The starting design is a 64-residue helical minibinder, modelled against an outer membrane protein beta-barrel domain-containing protein from Sorangium cellulosum.

Target sequence: MNHQAEANARRMALSVGLSGYFVPARFAVEDGVSLDLGAVARLRVSDTNRFEMGVELRGLFAPDADQFAIGVPLRLVMAVGSHVEMSVGITPGYHRIFFESPYFEGVGALGARFAWGIQFPIGSHLFVGFSPASFLVLGSNDVDTLVAYEPGLWVGTGLL

Starting binder: SKRDEIVEKLLKKLSKLAKQGKEELVDEALDIADEIVEILGPDSKDSKSAYAYVFIRMGVPRRQ

Predicted starting complex, target first:
Amino acid sequence: MNHQAEANARRMALSVGLSGYFVPARFAVEDGVSLDLGAVARLRVSDTNRFEMGVELRGLFAPDADQFAIGVPLRLVMAVGSHVEMSVGITPGYHRIFFESPYFEGVGALGARFAWGIQFPIGSHLFVGFSPASFLVLGSNDVDTLVAYEPGLWVGTGLL
Amino acid sequence: SKRDEIVEKLLKKLSKLAKQGKEELVDEALDIADEIVEILGPDSKDSKSAYAYVFIRMGVPRRQ
């Protein structure tokens, strides 16, 4: 039985990952790192394709500000072979930004993360993956548009 | 101390300006952030946060 077929047969997945948070140097905003937790339903589209949707929680840590995020990952996952999957998706979400100084009140922003991923199913349940191309766009009435490059990696398990 | 009072005044003023989010106020906000950095040094938490706060709430800094 090929590992991709087993992954496509699972109904849910849980994941934990780490992402970079790299902001263009022309901005006075520091780079950081993110811890990402995900829980998704897997909706089979075909023998080789599925749609995933669910919830993602992120803790983003940088020297000048931290963030907490909650989002809704929406992604299409496609087989490349029996051991490799590729994905493309968008995660709309809400970010709360916190500053170290007590004089700077926290601010909320809406965001979307656009991500391409490569995933390697391992057996019937486990997977590892990474994203070389992931970009975050944030903004709101109280926050000017911010764009960040967010490469990442994750491990997880399919369930059910 | 007098130094702490001056910095507190600058931080509060910066917070008020940045919350308005008006592009015409960016130069004034950056001037205040520069004063905070001059007093506290570039490695202070308040100094690092000051520029980030201006960028996040008001957009791209026009001066540096």

Binder helix 1 lies along the target loop bearing Y103 and F104. Helix 3 also meets target F104, sets Y53 against target F99, and rests I56 on a hydrophobic patch around target V29 and I97. All structures and outcomes here are computed, and no affinity has been measured. Each variant is compared with the parent, the best design so far.

## L14H and F55L

With L14H and F55L, predicted affinity falls. Binder H14 still touches target F104, while L55 contacts target A28 in place of F27. A more polar side chain beside F104 or the loss of an aromatic partner for F27 could be responsible. Neither substitution is kept.

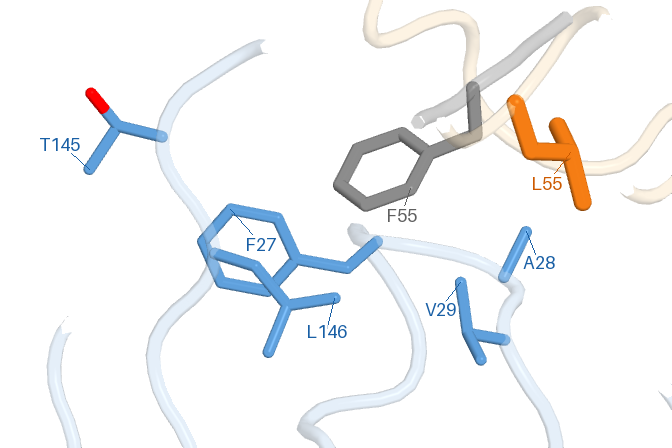
F55L near target F27, A28 and L146, with the old side chain gray, the new one orange and target residues blue. The close-ups each come from a single predicted structure, whose polar contacts are dashed; the discussion ignores those that don't recur across predictions.

## E8D and R62K

Predicted affinity rises with E8D and R62K, making this the parent. The shorter D8 preserves the hydrogen bond to target Y103. Where R62 had no stable contact, K62 lies against target R26, F27 and A28 and forms a backbone hydrogen bond with R26. Engaging the binder's tail plausibly helps, though either substitution could contribute.

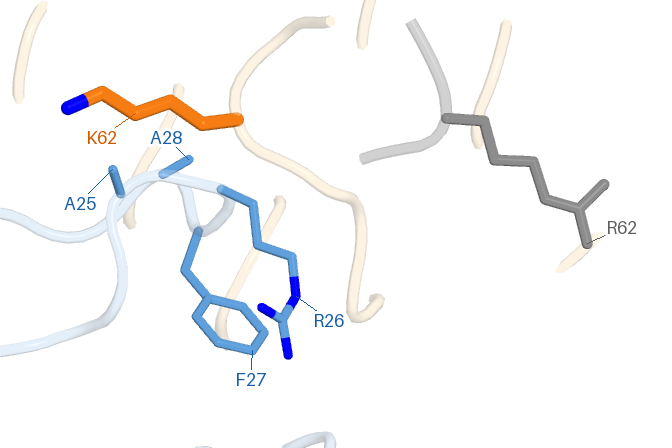
R62K beside target R26, F27 and A28, with the old binder overlaid on the new pose.

## D8E and Q20S

D8E with Q20S lowers predicted affinity, so the parent stays. E8 still hydrogen-bonds to target Y103, and binder position 20 remains off the interface. Elsewhere, binder S49 loses its bond to the backbone of target S101, and K62 its bond to target R26. The substituted residues' own contacts don't explain the drop.

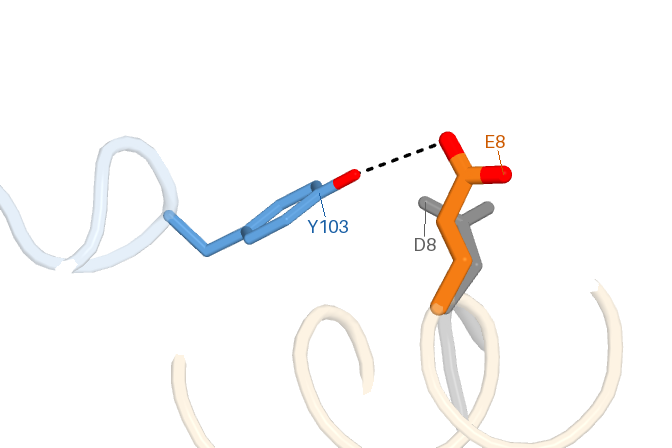
D8E next to target Y103.

## D8L, Y53H and R63Y

Combining D8L, Y53H and R63Y makes predicted affinity fall sharply, and the variant is dropped. The binder can no longer be placed reliably. Leucine cannot reproduce D8's hydrogen bond to target Y103, and histidine offers target F99 and F104 a smaller, more polar ring than Y53 did. Binder R63 had no lasting contact to lose, but the three effects can't be separated.

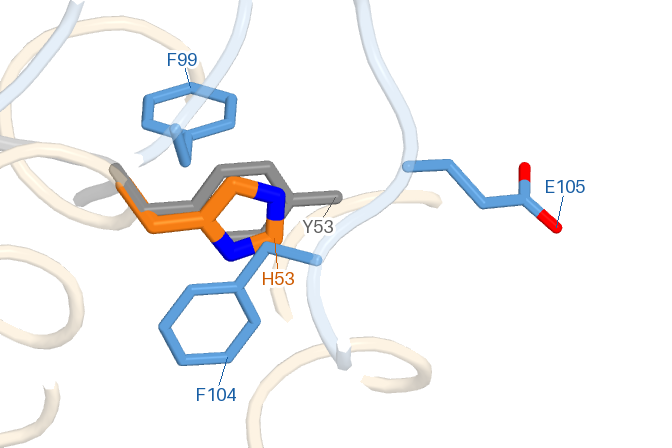
Y53H with target F99, F104 and E105.

## S15M and A52V

Predicted affinity falls for S15M plus A52V, and neither carries forward. M15 touches target Y103 and F104 but gives up serine's hydrogen bond to the Y103 backbone. V52 adds contact with target F99, while nearby binder S49 loses its bond to the backbone of target D64. The added hydrophobic contact may not repay those polar losses.

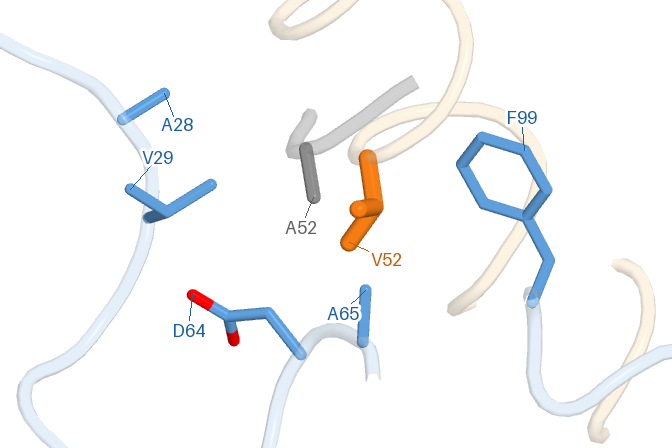
A52V among target V29, D64 and F99.

## K12T, K48Y and K62L

K12T, K48Y and K62L bring a large fall in predicted affinity, leaving the parent in place. T12 hardly reaches target Y103, which the longer lysine lay against, and L62 lets go of target R26, F27 and A28. Y48 adds target E30 to its contact with D64, apparently too little to compensate.

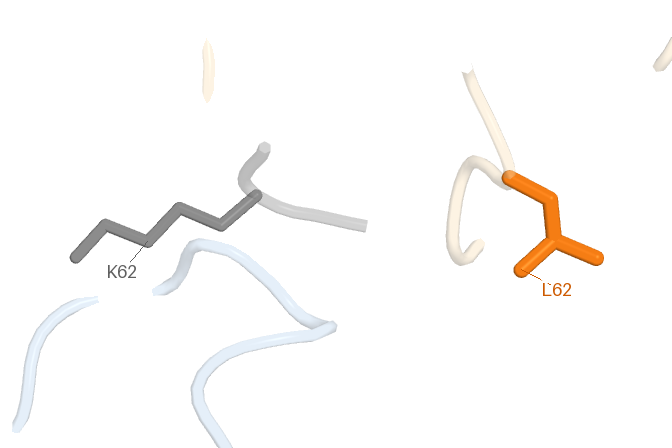
K62L with the old binder overlaid on the new pose and no target residue close enough to draw.

## D46E, S49P and Y53D

Predicted affinity falls steeply with D46E, S49P and Y53D, which are discarded. No dependable binding mode emerges. In the parent, D46 hydrogen-bonds to target S101, S49 to the backbone of target D64, E100 and S101, and Y53 rests on target F99 and F104. Proline removes the hydroxyl and tends to distort helices, while aspartate puts charge against aromatic rings, so several causes are plausible.

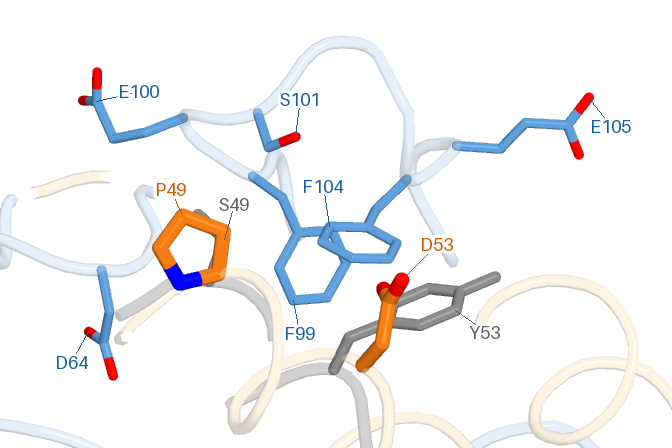
S49P and Y53D overlaid on the parent's pose, near target D64, F99, S101 and F104.

## K45A

K45A leaves predicted affinity essentially unchanged and is not adopted. Lysine and alanine both only graze target E100, which suggests this side chain contributes little.

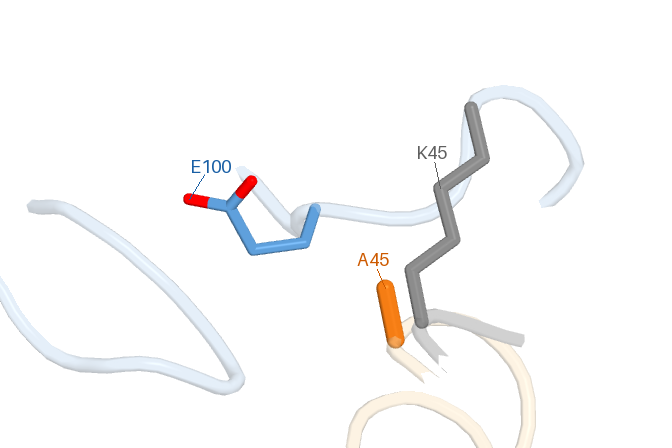
K45A beside target E100.

## Y53D

Y53D alone causes a steep fall in predicted affinity, and the parent stands. The binder again lacks a reliable placement, so this substitution suffices without D46E or S49P. Target F99 and F104 probably need a broad, largely nonpolar partner, and a short carboxylate covers little surface and is costly to take out of water.

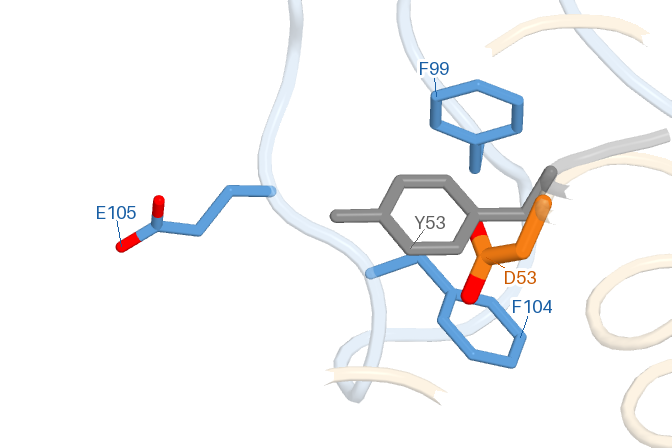
Y53D overlaid on the parent's pose, with target F99, F104 and E105.

## Y51W

With Y51W, predicted affinity rises, and the variant becomes the parent. Either ring only brushes target A28, so direct contact doesn't explain the gain. Binder A52 now reaches target F99, perhaps reflecting a small shift of helix 3. Binder K62 loses its hold on target R26 and F27, so those contacts appear dispensable.

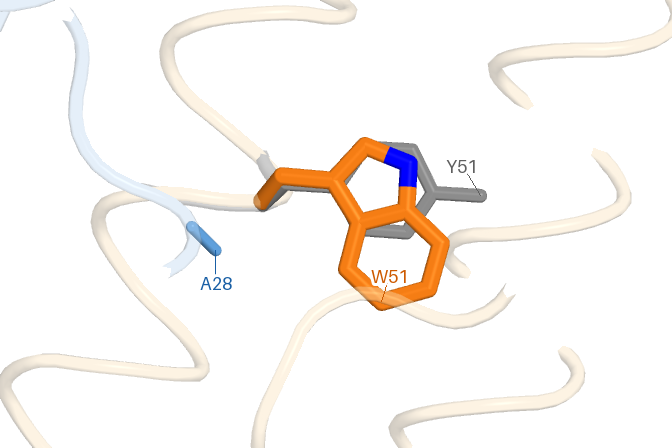
Y51W next to target A28.

## L14F and K62R

Predicted affinity falls when L14F and K62R come together, and both are set aside. F14 contacts target F104 as leucine did. R62 keeps touching target A28, adding a hydrogen bond to its backbone and a salt bridge to target E30. The contacts don't account for the result, a reminder that extra polar interactions need not bring a net gain.

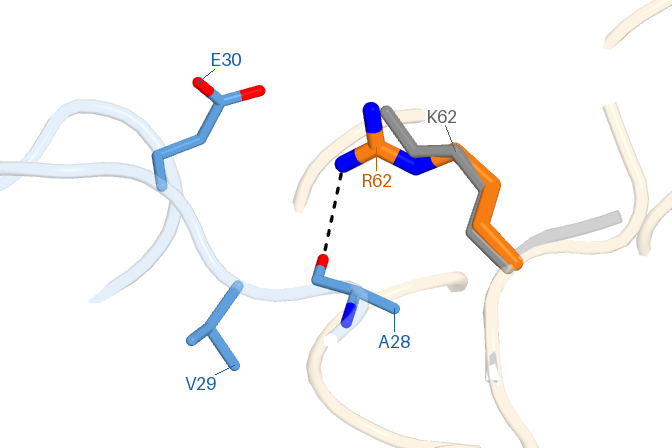
K62R with target A28, V29 and E30.

## V7A, K48L and I56F

V7A, K48L and I56F raise predicted affinity, and all three carry forward. F56 retains target V29, I97 and F99 and reaches V107 and L146, giving up target V143 and a backbone hydrogen bond with D144. L48 adds target P63 to E30 and D64, while binder position 7 stays clear of the target. Fuller hydrophobic coverage is a reasonable explanation, though no single substitution can be credited.

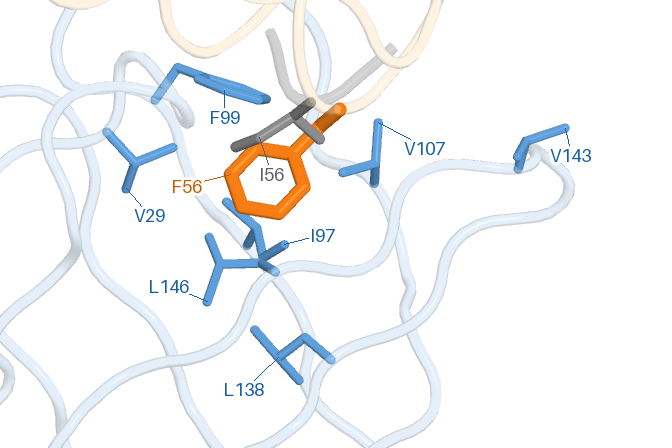
I56F among target V29, I97, F99, V107 and L146.

## K2E, D8K and K45A

Predicted affinity holds level with K2E, D8K and K45A, so the parent is retained. Binder position 2 is off the interface, and A45 mostly loses contact with target E100. K8 still leans on target Y103 without hydrogen-bonding to it, suggesting that bond is not essential here.

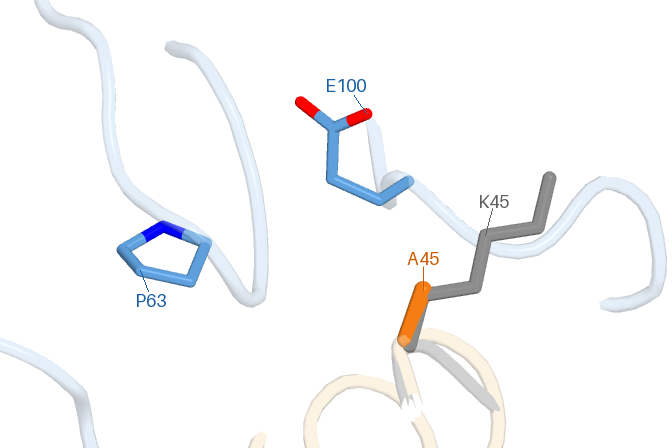
K45A near target P63 and E100.

## L17I and Q20S

Together, L17I and Q20S make no appreciable difference to predicted affinity and are not kept. Both sit in binder helix 1 without persistent target contact, before or after.

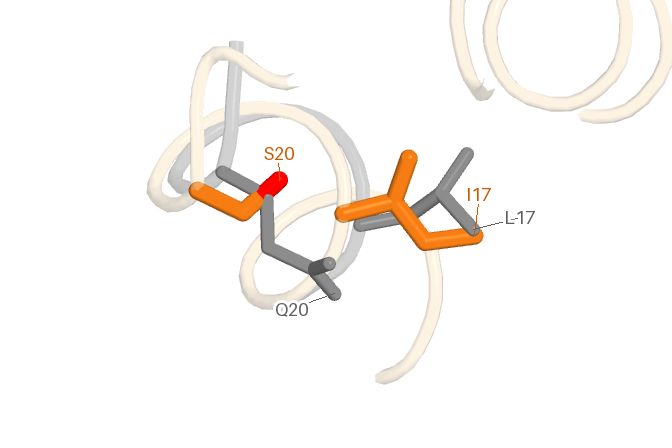
L17I and Q20S, with no target residue near enough to draw.

## L17I

L17I by itself also leaves predicted affinity steady, and the parent is unchanged. Neither isomer engages the target, consistent with a tolerant position.

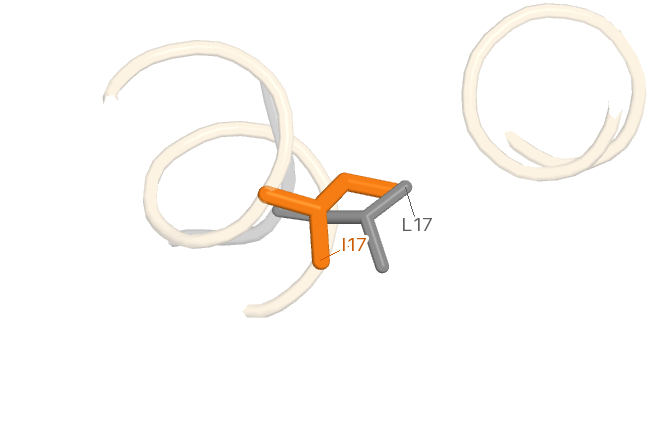
L17I, with no target residue in drawing range.

## Q20S

For Q20S alone, predicted affinity stays about the same, and Q20 remains. Neither side chain holds a target contact. This points to D8E as the likelier cause of the earlier fall with D8E and Q20S, although the parent has changed since.

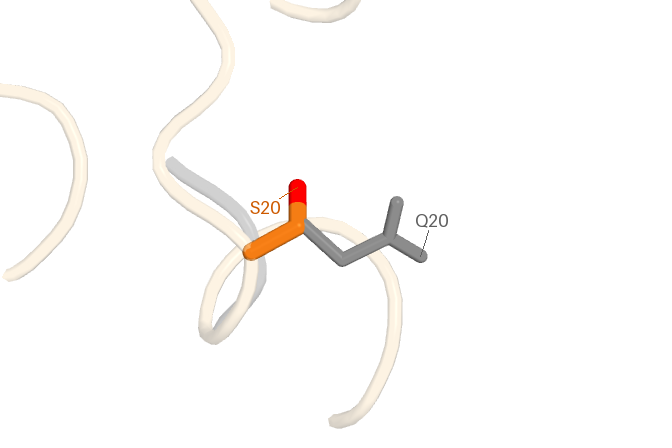
Q20S, with no target residue close enough to show.

## S49Y

Predicted affinity falls a long way with S49Y, which is rejected. Serine's hydroxyl bonds to the backbone of target D64, E100 and S101, whereas tyrosine touches these residues but keeps only the bond to E100. Binder D46 also loses its bond to target S101, and binder L48 and A52 separate from target P63 and F99, respectively. The bulky ring probably wedges helix 3 away from a site that fits serine closely.

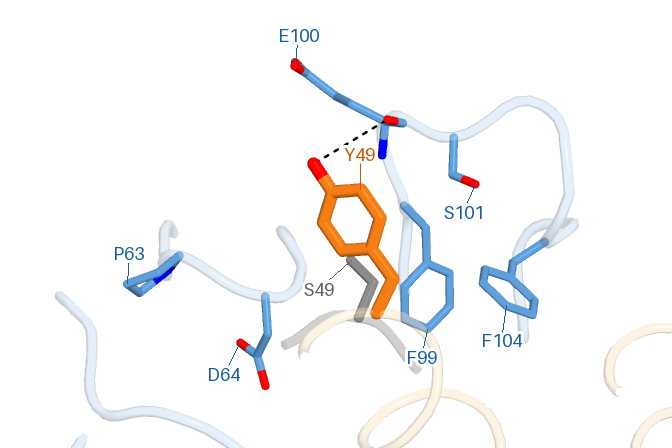
S49Y among target D64, E100, S101 and F104.

## The final design and what the predictions favor

The best design carries V7A, E8D, K48L, Y51W, I56F and R62K. Its predicted affinity is far above the starting design's, and its interface is modelled with confidence.

Final binder: SKRDEIADKLLKKLSKLAKQGKEELVDEALDIADEIVEILGPDSKDSLSAWAYVFFRMGVPKRQ

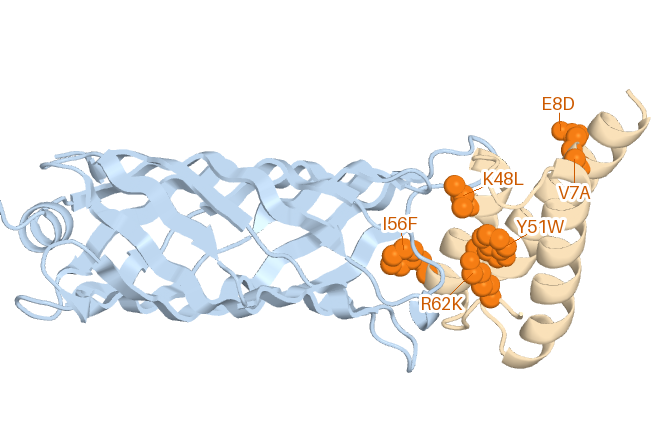
The whole final complex, with the target pale blue, the binder pale orange and side chains that differ from the start as orange spheres.

The predictions favor a binder that covers target F99, Y103 and F104 while hydrogen-bonding to the neighboring loop backbone. The clearest requirements are in binder helix 3: a large aromatic at 53, and a small hydrogen-bonding side chain at 49. Tryptophan is preferred to tyrosine at 51. Binder F56 on the hydrophobic patch and L48 against target P63 are favored as part of a set with A7.

Less certainly, since the evidence comes from combined substitutions, the predictions favor keeping binder K12, L14 and S15 against the target's aromatic loop, along with binder A52, F55 and K62, and aspartate over glutamate at 8. Binder positions 17, 20 and 45 tolerate the substitutions tried. Above all, avoid a short acidic side chain at 53 and a bulky ring at 49.